The target is a type II toxin-antitoxin system PemK/MazF family toxin from Bacillaceae; the chain shown may be one domain of it: MFDLGDIFYIEVAYDDDPTQSKRRPAIVISEDGEDLRILITTTSKERNHPFHRHDYYKIPIHNWRKSGLTEPSWCRGKVLIEVSLSELQDVVSSEDFIGKLTEDDFNYIEEELIKLHDA

The binder is a nanobody, numbered sequentially along the chain shown, and it started as: QVQLVESGGGLVQAGGSLKVSCAASGRLSSNWVMAWFRQAPGKEREFVSGISWDGSTGYADSVKGRFTISRDNTKNTVSLQMDSLKPEDTAVYYCAALLLVPSSGGGALLSGYWGQGTQVTVSS

The predicted pose of the binder on its target:
């Protein structure tokens, strides 16, 4: 089921590059009401340039190995996706499930997201 | 659950035309975009064309003006009319249903359903 901190694969393209769909881990980071879920996607590409602005939005998943991820991973904090439980059942199957964030990682990522989107 | 089944692929001479069709075996709500992708041997899958519920269409630059996507909501089908075909259009063509959801930067497209593909071969 799609509970807070659950990690699963989705295949996603964003509207700034709709021709470039990628299969990547996504994480349930928040709930908005009873039926809605807020997702954040991840990347395995760490920050390459400390002064480059897009790297500013990447949030490390410190205990990625304990969460079932196979390589060092970062949340892509710039864009949050809103989707319903019923919609998730159409795009995610049980074979796509990866694992769950550690409690420490969830709390850290939540704090960093608040800073990025409330500032 | 929705299943997508493509048909209409085949062999055609350069400059010719071909129509591929996609039948959906379920009902999709208005927030789904029906799309065609293609994949040539040794290349990544690429977007070809899409059509939203309201009839809005989009095309990759490489096919714009030559391909026309259309939708028959009563038959739950999406078609791609391919005119002025070139050898570089040779590929397996896949029908897909993409879920359009809100995101903080606009919209995101989540891949939900894919057909098995139909081969289109354009001979020179």
């Amino acid at each position: 089921m799609f509970d807070l901190g659950d990690i699963f694969y989705i295949e996603v393209a964003y509207d700034d590059d709709p021709t470039q769909s990628k299969r990547r881990p996504a994480i349930v980071i928040s709930e908005d009401g009873e039926d809605l879920r807020i997702l954040i996607t991840t990347t395995s590409k760490e920050r390459n340039h400390p002064f480059h602005r897009h790297d500013y939005y990447k949030i490390p998943i410190h205990n990625w190995r304990k969460s079932g991820l196979t390589e060092p991973s970062w949340c892509r904090g710039k864009v949050l996706i809103e989707v319903s439980l019923s919609e998730l059942q159409d795009v995610v199957s049980s074979e796509d499930f990866i694992g769950k964030l550690t409690e420490d990682d969830f709390n850290y990522i939540e704090e960093e997201l608040i800073k990025l989107h409330d500032a | 659950q929705v299943q997508l089944v493509e048909s209409g692929g085949g062999l055609v001479q350069a400059g010719g035309s071909l129509k591929v069709s996609c039948a959906a075996s379920g009902r999709l709500s208005s927030n789904w975009v029906m799309a065609w992708f293609r994949q040539a041997p040794g290349k990544e899958r690429e977007f070809v064309s899409g059509i939203s519920w309201d009839g809005s269409t989009g095309y990759a630059d490489s096919v714009k003006g030559r391909f026309t996507i259309s939708r028959d909501n009563t038959k739950n089908t999406v078609s791609l009319q391919m005119d002025s075909l070139k050898p570089e259009d040779t590929a397996v063509y896949y029908c897909a249903a993409l879920l359009l959801v809100p995101s903080s930067g606009g919209g995101a497209l989540l891949s939900g359903y894919w057909g098995q593909g139909t081969q289109v071969t354009v001979s020179s």

Every structure and every verdict below was computed by modelling; no assay measured any binding.

## Round 1: S103W and G106R

Both substitutions fell in the binder's CDR3 loop. S103 packed against the target's I81, while G106 only brushed the target's D15. The round exchanged a small polar residue for a large aromatic one, and a residue with no side chain for a long, positively charged one.

Entry for S103W with G106R: relative to the best design so far, predicted binding deteriorated badly, so the starting design was kept. Neither new side chain could be placed with confidence. Added bulk is a plausible cause, but the pair was tested together, so neither substitution can be singled out.

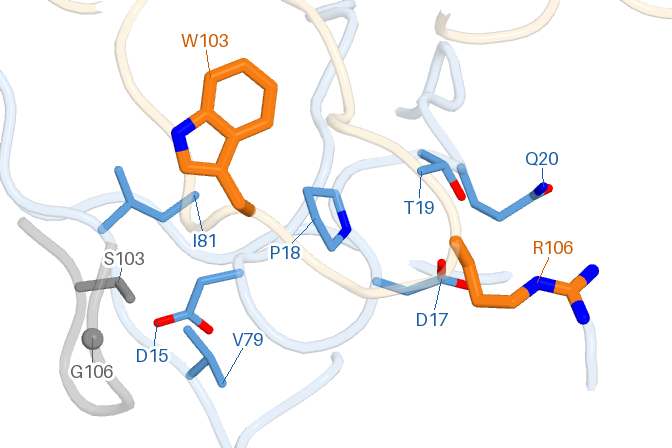
Binder substitutions S103W and G106R near target residues D15, V79 and I81, with the old side chains in gray, the new ones in orange and the target's residues in blue. Only one of the repeated predictions is pictured each time, with dashes for its possible hydrogen bonds; the description keeps to bonds found in a majority of the models.

## Round 2: L99I

L99, also in CDR3, packed on the target's E87 and V91. Isoleucine is just as greasy as leucine and the same size, but it branches closer to the backbone.

In the event of L99I, affinity for the target was predicted to decrease, a plain loss, and L99 stayed. The model gave no trustworthy position for I99. Since size and greasiness were matched, the shape of the side chain probably mattered here.

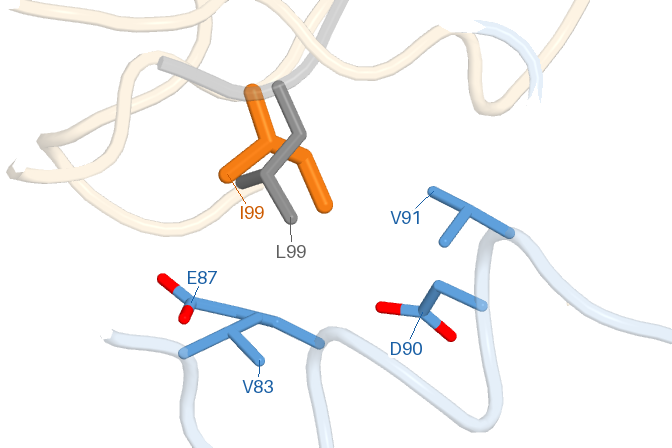
Binder substitution L99I beside target residues V83, E87, D90 and V91.

## Round 3: W32R and S104F

W32, in CDR1, packed on the target's D90. S104, in CDR3, used its side chain to hydrogen-bond to the backbone of the target's K78 and L80, and its own backbone paired with that of L80. The substitutions put a positive charge at the first position and an aromatic ring at the second.

After W32R and S104F, the binder was predicted to bind much more loosely, and the best design so far did not change. Neither replacement settled into a reliable pose. Phenylalanine has no hydroxyl group with which to replace the serine's hydrogen bonds, which may explain part of the loss. The share due to W32R is unknown.

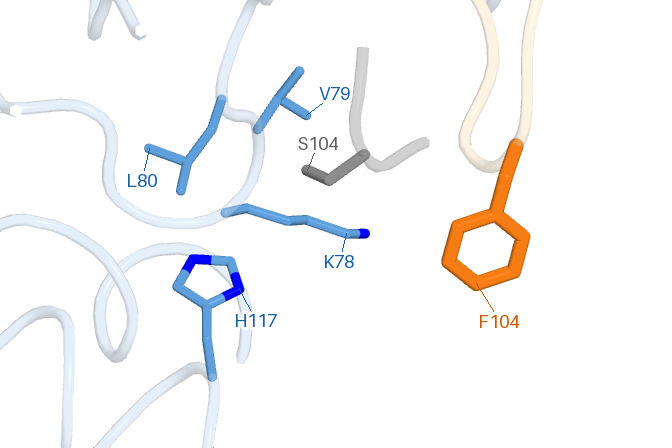
Binder substitution S104F near target residues K78, V79 and L80.

## Round 4: P102E and L109K

Both CDR3 residues met the target through their backbones: P102 hydrogen-bonded with the backbone of E82, and L109 with that of A13. Each substitution introduced a charge, negative at 102 and positive at 109.

As far as binding the target goes, P102E with L109K was predicted to be strongly detrimental, and both original residues were retained. The model was unsure where either new side chain belonged. A glutamate facing the target's E82 would bring like charges together, and a lysine would replace a greasy side chain with a charged one; this round cannot say which cost more.

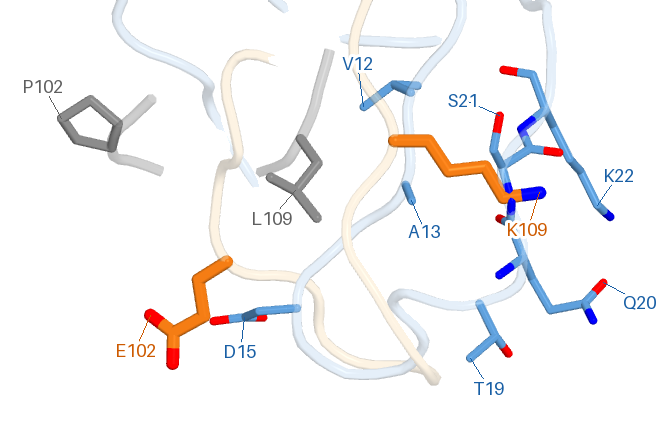
Binder substitutions P102E and L109K near target residues V12, A13 and D15.

## Round 5: L100R

L100 sat in CDR3 between two contacting residues but made no steady contact of its own. Arginine is longer and carries a positive charge.

Affinity annotation for L100R: a predicted improvement over the best design so far, so R100 was carried forward. The new side chain formed a salt bridge with the target's D15. Attraction between opposite charges, at a position where no contact had to be given up, is the likely reason.

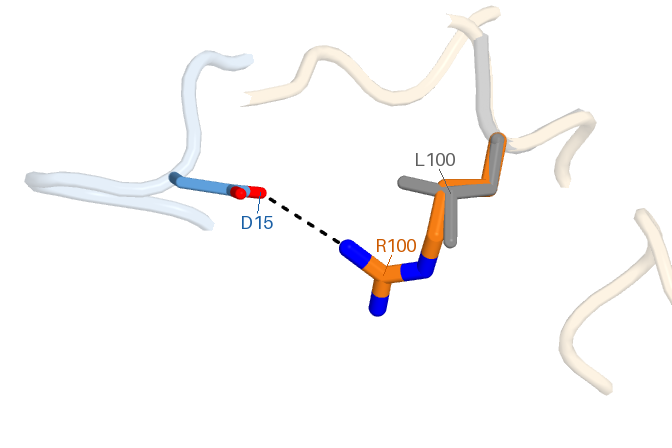
Binder substitution L100R reaching target residue D15.

## Round 6: G107N

G107, in CDR3, also met the target's D15, through a backbone-to-backbone hydrogen bond and a second hydrogen bond from its own backbone. Asparagine adds a small polar side chain.

Incorporating G107N was not predicted to alter affinity appreciably, and the design carrying L100R remained the best so far. N107 kept the backbone pairing, and its side chain hydrogen-bonded to D15 and packed against it. Elsewhere, the binder's V101 lost its packing on the target's I81. The new polar contacts may simply have replaced what was already there.

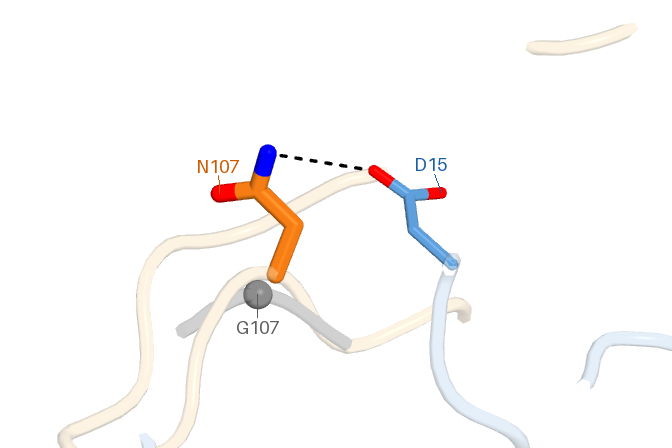
Binder substitution G107N at target residue D15.

## Round 7: L109D

L109 came up again, still joined to A13 of the target by a backbone-to-backbone hydrogen bond. This time the leucine gave way to a negatively charged aspartate, with nothing else altered.

Entry for L109D: relative to the best design so far, predicted binding deteriorated sharply, and L109 stayed. The model found no dependable pose for D109. A charged side chain is probably a poor stand-in for a greasy one here.

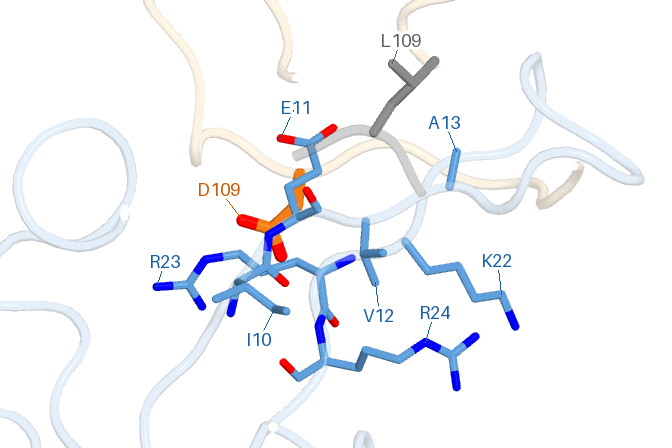
Binder substitution L109D near target residues E11, V12 and A13.

## Round 8: S103L

S103 now made only light contact with the target's V79, L80 and I81. Leucine is larger and greasy, which might seem a match for such neighbors.

In the event of S103L, affinity for the target was predicted to fall steeply, and the serine was kept. L103 had no well-defined position. With this substitution tested alone, the likeliest explanation is that the site has little room for a bigger side chain.

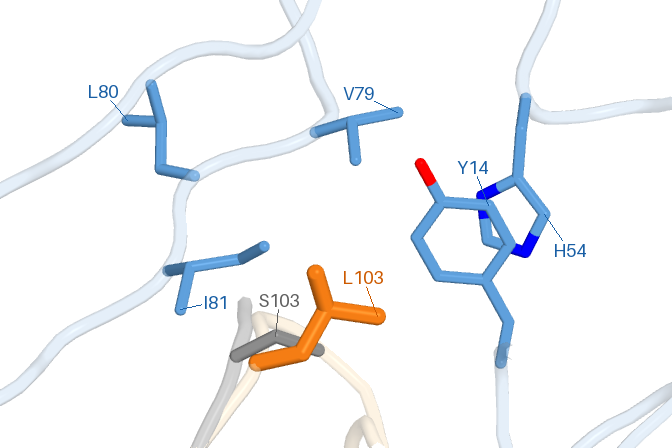
Binder substitution S103L near target residues V79, L80 and I81.

## Round 9: N31K and G107N

N31, in CDR1, hydrogen-bonded to the target's E87. Lysine replaced it with a longer, positively charged side chain. G107N returned alongside, at the CDR3 position facing D15.

After N31K and G107N, the binder was predicted to bind more tightly, and both substitutions were carried forward. K31 formed a salt bridge with E87 and packed on it, while N107 made the same D15 contacts as before. S104 lost its hydrogen bond to the backbone of K78. Because G107N alone had made little difference on the same design, the gain probably rested on N31K, with its charge opposite to E87's, or on the two acting together.

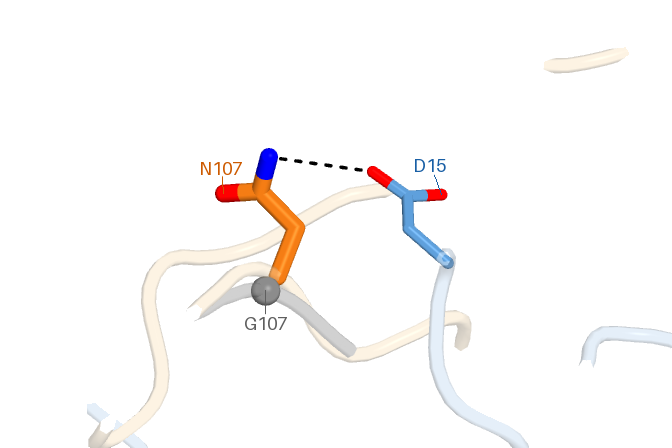
Binder substitution G107N at target residue D15.

## Round 10: S104T

S104 packed on the target's V79, paired backbone to backbone with L80, and hydrogen-bonded through its side chain to L80's backbone. Threonine keeps the hydroxyl group and adds one methyl.

As far as binding the target goes, S104T was predicted to be beneficial, and T104 joined the best design so far. It reproduced all three of the serine's contacts, while neighboring S103 lost a hydrogen bond to the backbone of L80. The listed contacts therefore do not explain the gain.

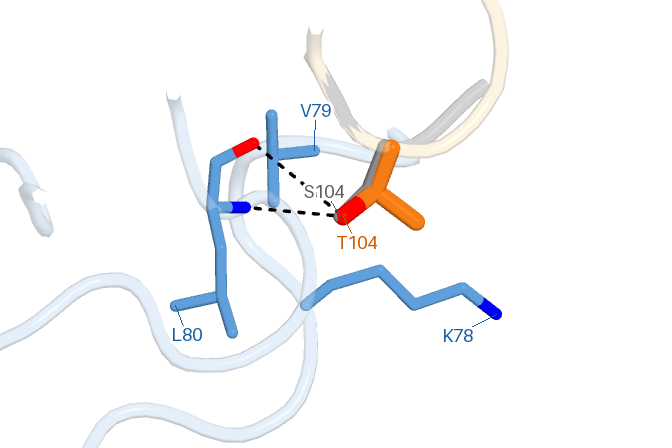
Binder substitution S104T near target residues K78, V79 and L80.

## Round 11: A108V

A108, in CDR3, packed on the target's Y14 and I81. Valine is slightly larger and greasier.

Affinity annotation for A108V: no clear predicted departure from the best design so far, which kept its alanine. V108 held both contacts and added V12. Around it, F47 gained packing on P18 and R100 on D15, and T104 gained a hydrogen bond to the backbone of K78 but lost its packing on V79, while N107 lost its side chain's hydrogen bond to D15. These gains and losses may have roughly cancelled.

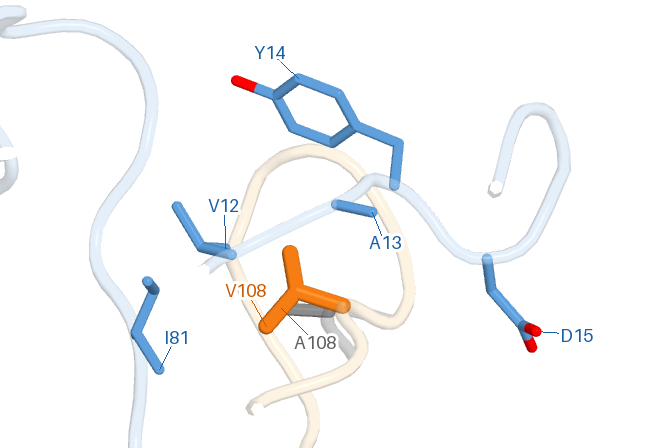
Binder substitution A108V near target residues V12, Y14 and I81.

## Round 12: K31R and L109K

K31 held its salt bridge and packing with the target's E87, and L109 its backbone pairing with A13. Arginine preserved the positive charge at 31; lysine brought one to 109.

Incorporating K31R and L109K was predicted to reduce affinity greatly, so neither was kept. Both new side chains were poorly defined in the model. Lysine's charge at 109 is the likelier culprit, given the similar loss with aspartate there, but K31R was never tested alone.

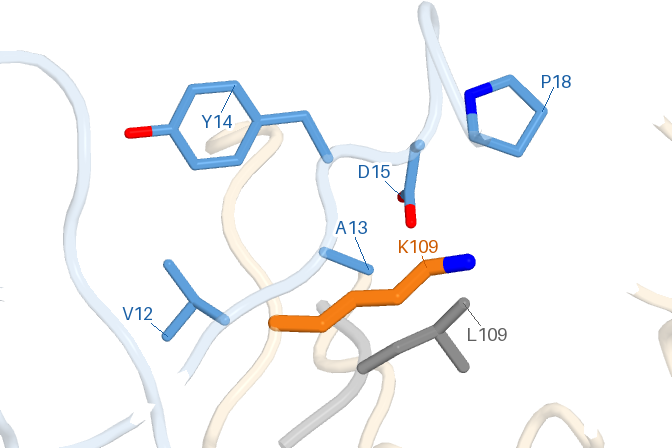
Binder substitution L109K near target residues V12, A13 and Y14.

## Round 13: S103W and T104W

S103 packed on I81, and T104 held V79 and L80 as described in round 10. Here both neighbors became tryptophan.

Entry for S103W with T104W: relative to the best design so far, predicted binding deteriorated severely, and neither was retained. W103 packed on the target's Y14 and V79, and W104 on K78, but the hydrogen bonds with L80 were gone. V101 regained I81, while A108 lost it and N107 lost its side chain's hydrogen bond to D15. Two bulky rings probably disturbed this stretch of the loop, though their separate effects are unknown.

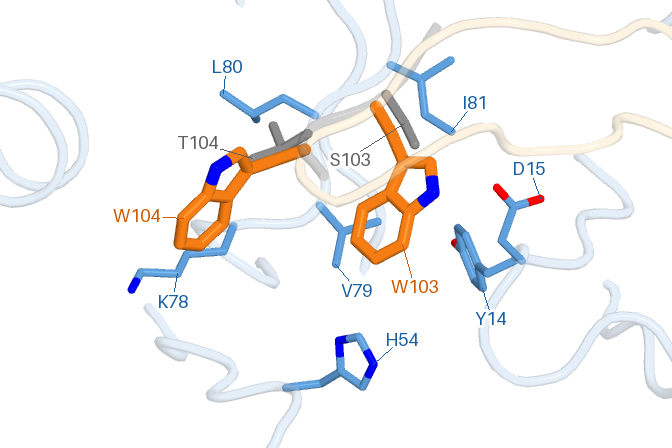
Binder substitutions S103W and T104W near target residues Y14, K78, V79 and L80.

## Round 14: G58N

G58, in CDR2, had no steady contact with the target. Asparagine gave it a polar side chain.

In the event of G58N, affinity for the target was predicted to stay about the same, and the glycine remained. N58 merely grazed the target's P18, probably too little to matter.

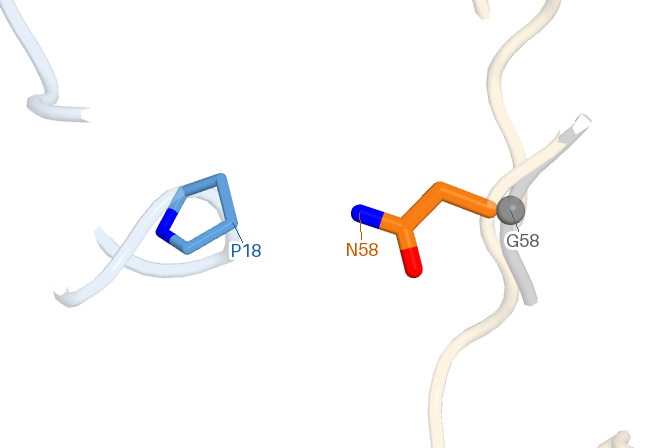
Binder substitution G58N near target residue P18.

## Round 15: G58N and P102Y

G58N was repeated, now with P102Y. P102 still hydrogen-bonded backbone to backbone with the target's E82, and tyrosine offered a large aromatic side chain in place of the compact proline.

After G58N and P102Y, the binder was predicted to bind about as before, and neither was adopted. Y102 kept the backbone bond and N58 made no steady contact, so little had changed at the interface.

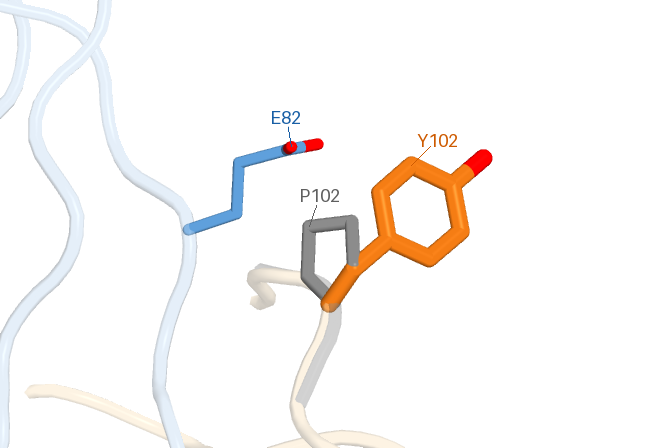
Binder substitution P102Y at target residue E82.

## Round 16: T57A and P102Y

T57, in CDR2, made no steady contact, and alanine trimmed it. P102Y came along again.

As far as binding the target goes, T57A with P102Y was predicted to be roughly neutral, and the best design so far stood. A57 touched nothing steadily. Y102 kept its backbone bond and also packed on E82, a contact that apparently added little.

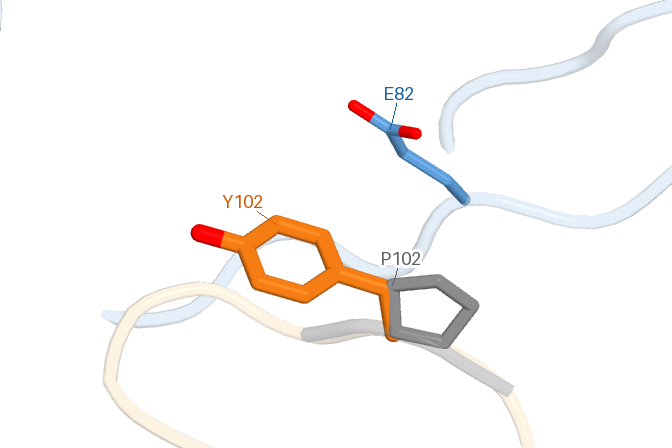
Binder substitution P102Y at target residue E82.

## The final design

The overall best was the design reached in round 10, carrying N31K, L100R, S104T and G107N. It was predicted to bind far better than the start, with moderate confidence in its modelled interface: QVQLVESGGGLVQAGGSLKVSCAASGRLSSKWVMAWFRQAPGKEREFVSGISWDGSTGYADSVKGRFTISRDNTKNTVSLQMDSLKPEDTAVYYCAALLRVPSTGGNALLSGYWGQGTQVTVSS

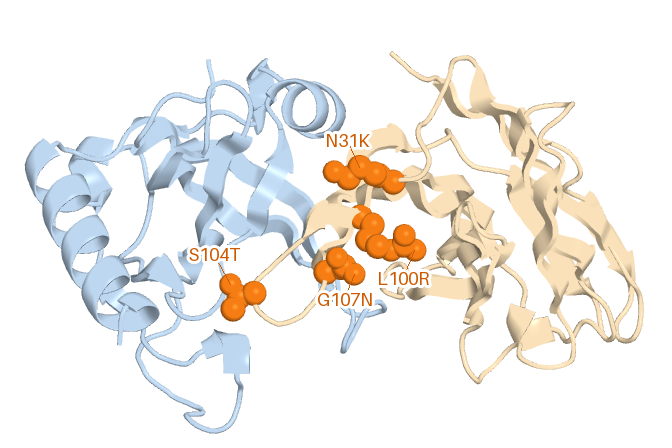
The whole final complex, with the target in pale blue, the binder in pale orange and the substituted side chains as orange spheres.

## What this target wants from a binder

The predictions favor a CDR3 that pairs its backbone with the target's E11, A13, D15, L80 and E82, supported by a few well-chosen side chains. Acidic target residues reward positive charge at certain positions: lysine at 31 facing E87, probably, and arginine at 100 near D15. The R100 salt bridge is not among the final model's steady contacts, so its role is less certain.

Position 104 favors a small side chain with a hydroxyl group, threonine over serine; both rounds that placed an aromatic there did badly, though always with a partner substitution. Position 103 favors staying small, since leucine alone was costly. Position 99 favors leucine over even isoleucine. Position 109 favors a greasy residue: aspartate alone was harmful, and lysine failed in both of its pairings. W32, packed on D90, is best kept, although its only replacement was never isolated.

Other positions look tolerant. Asparagine at 107, valine at 108 and tyrosine at 102 changed little, as did the CDR2 substitutions at 57 and 58. The contacts of R45, F47, L110, S111 and Y113 were never tested by substitution, so their importance remains an assumption. Above all, the predictions advise against bulk at 103 and charge at 109.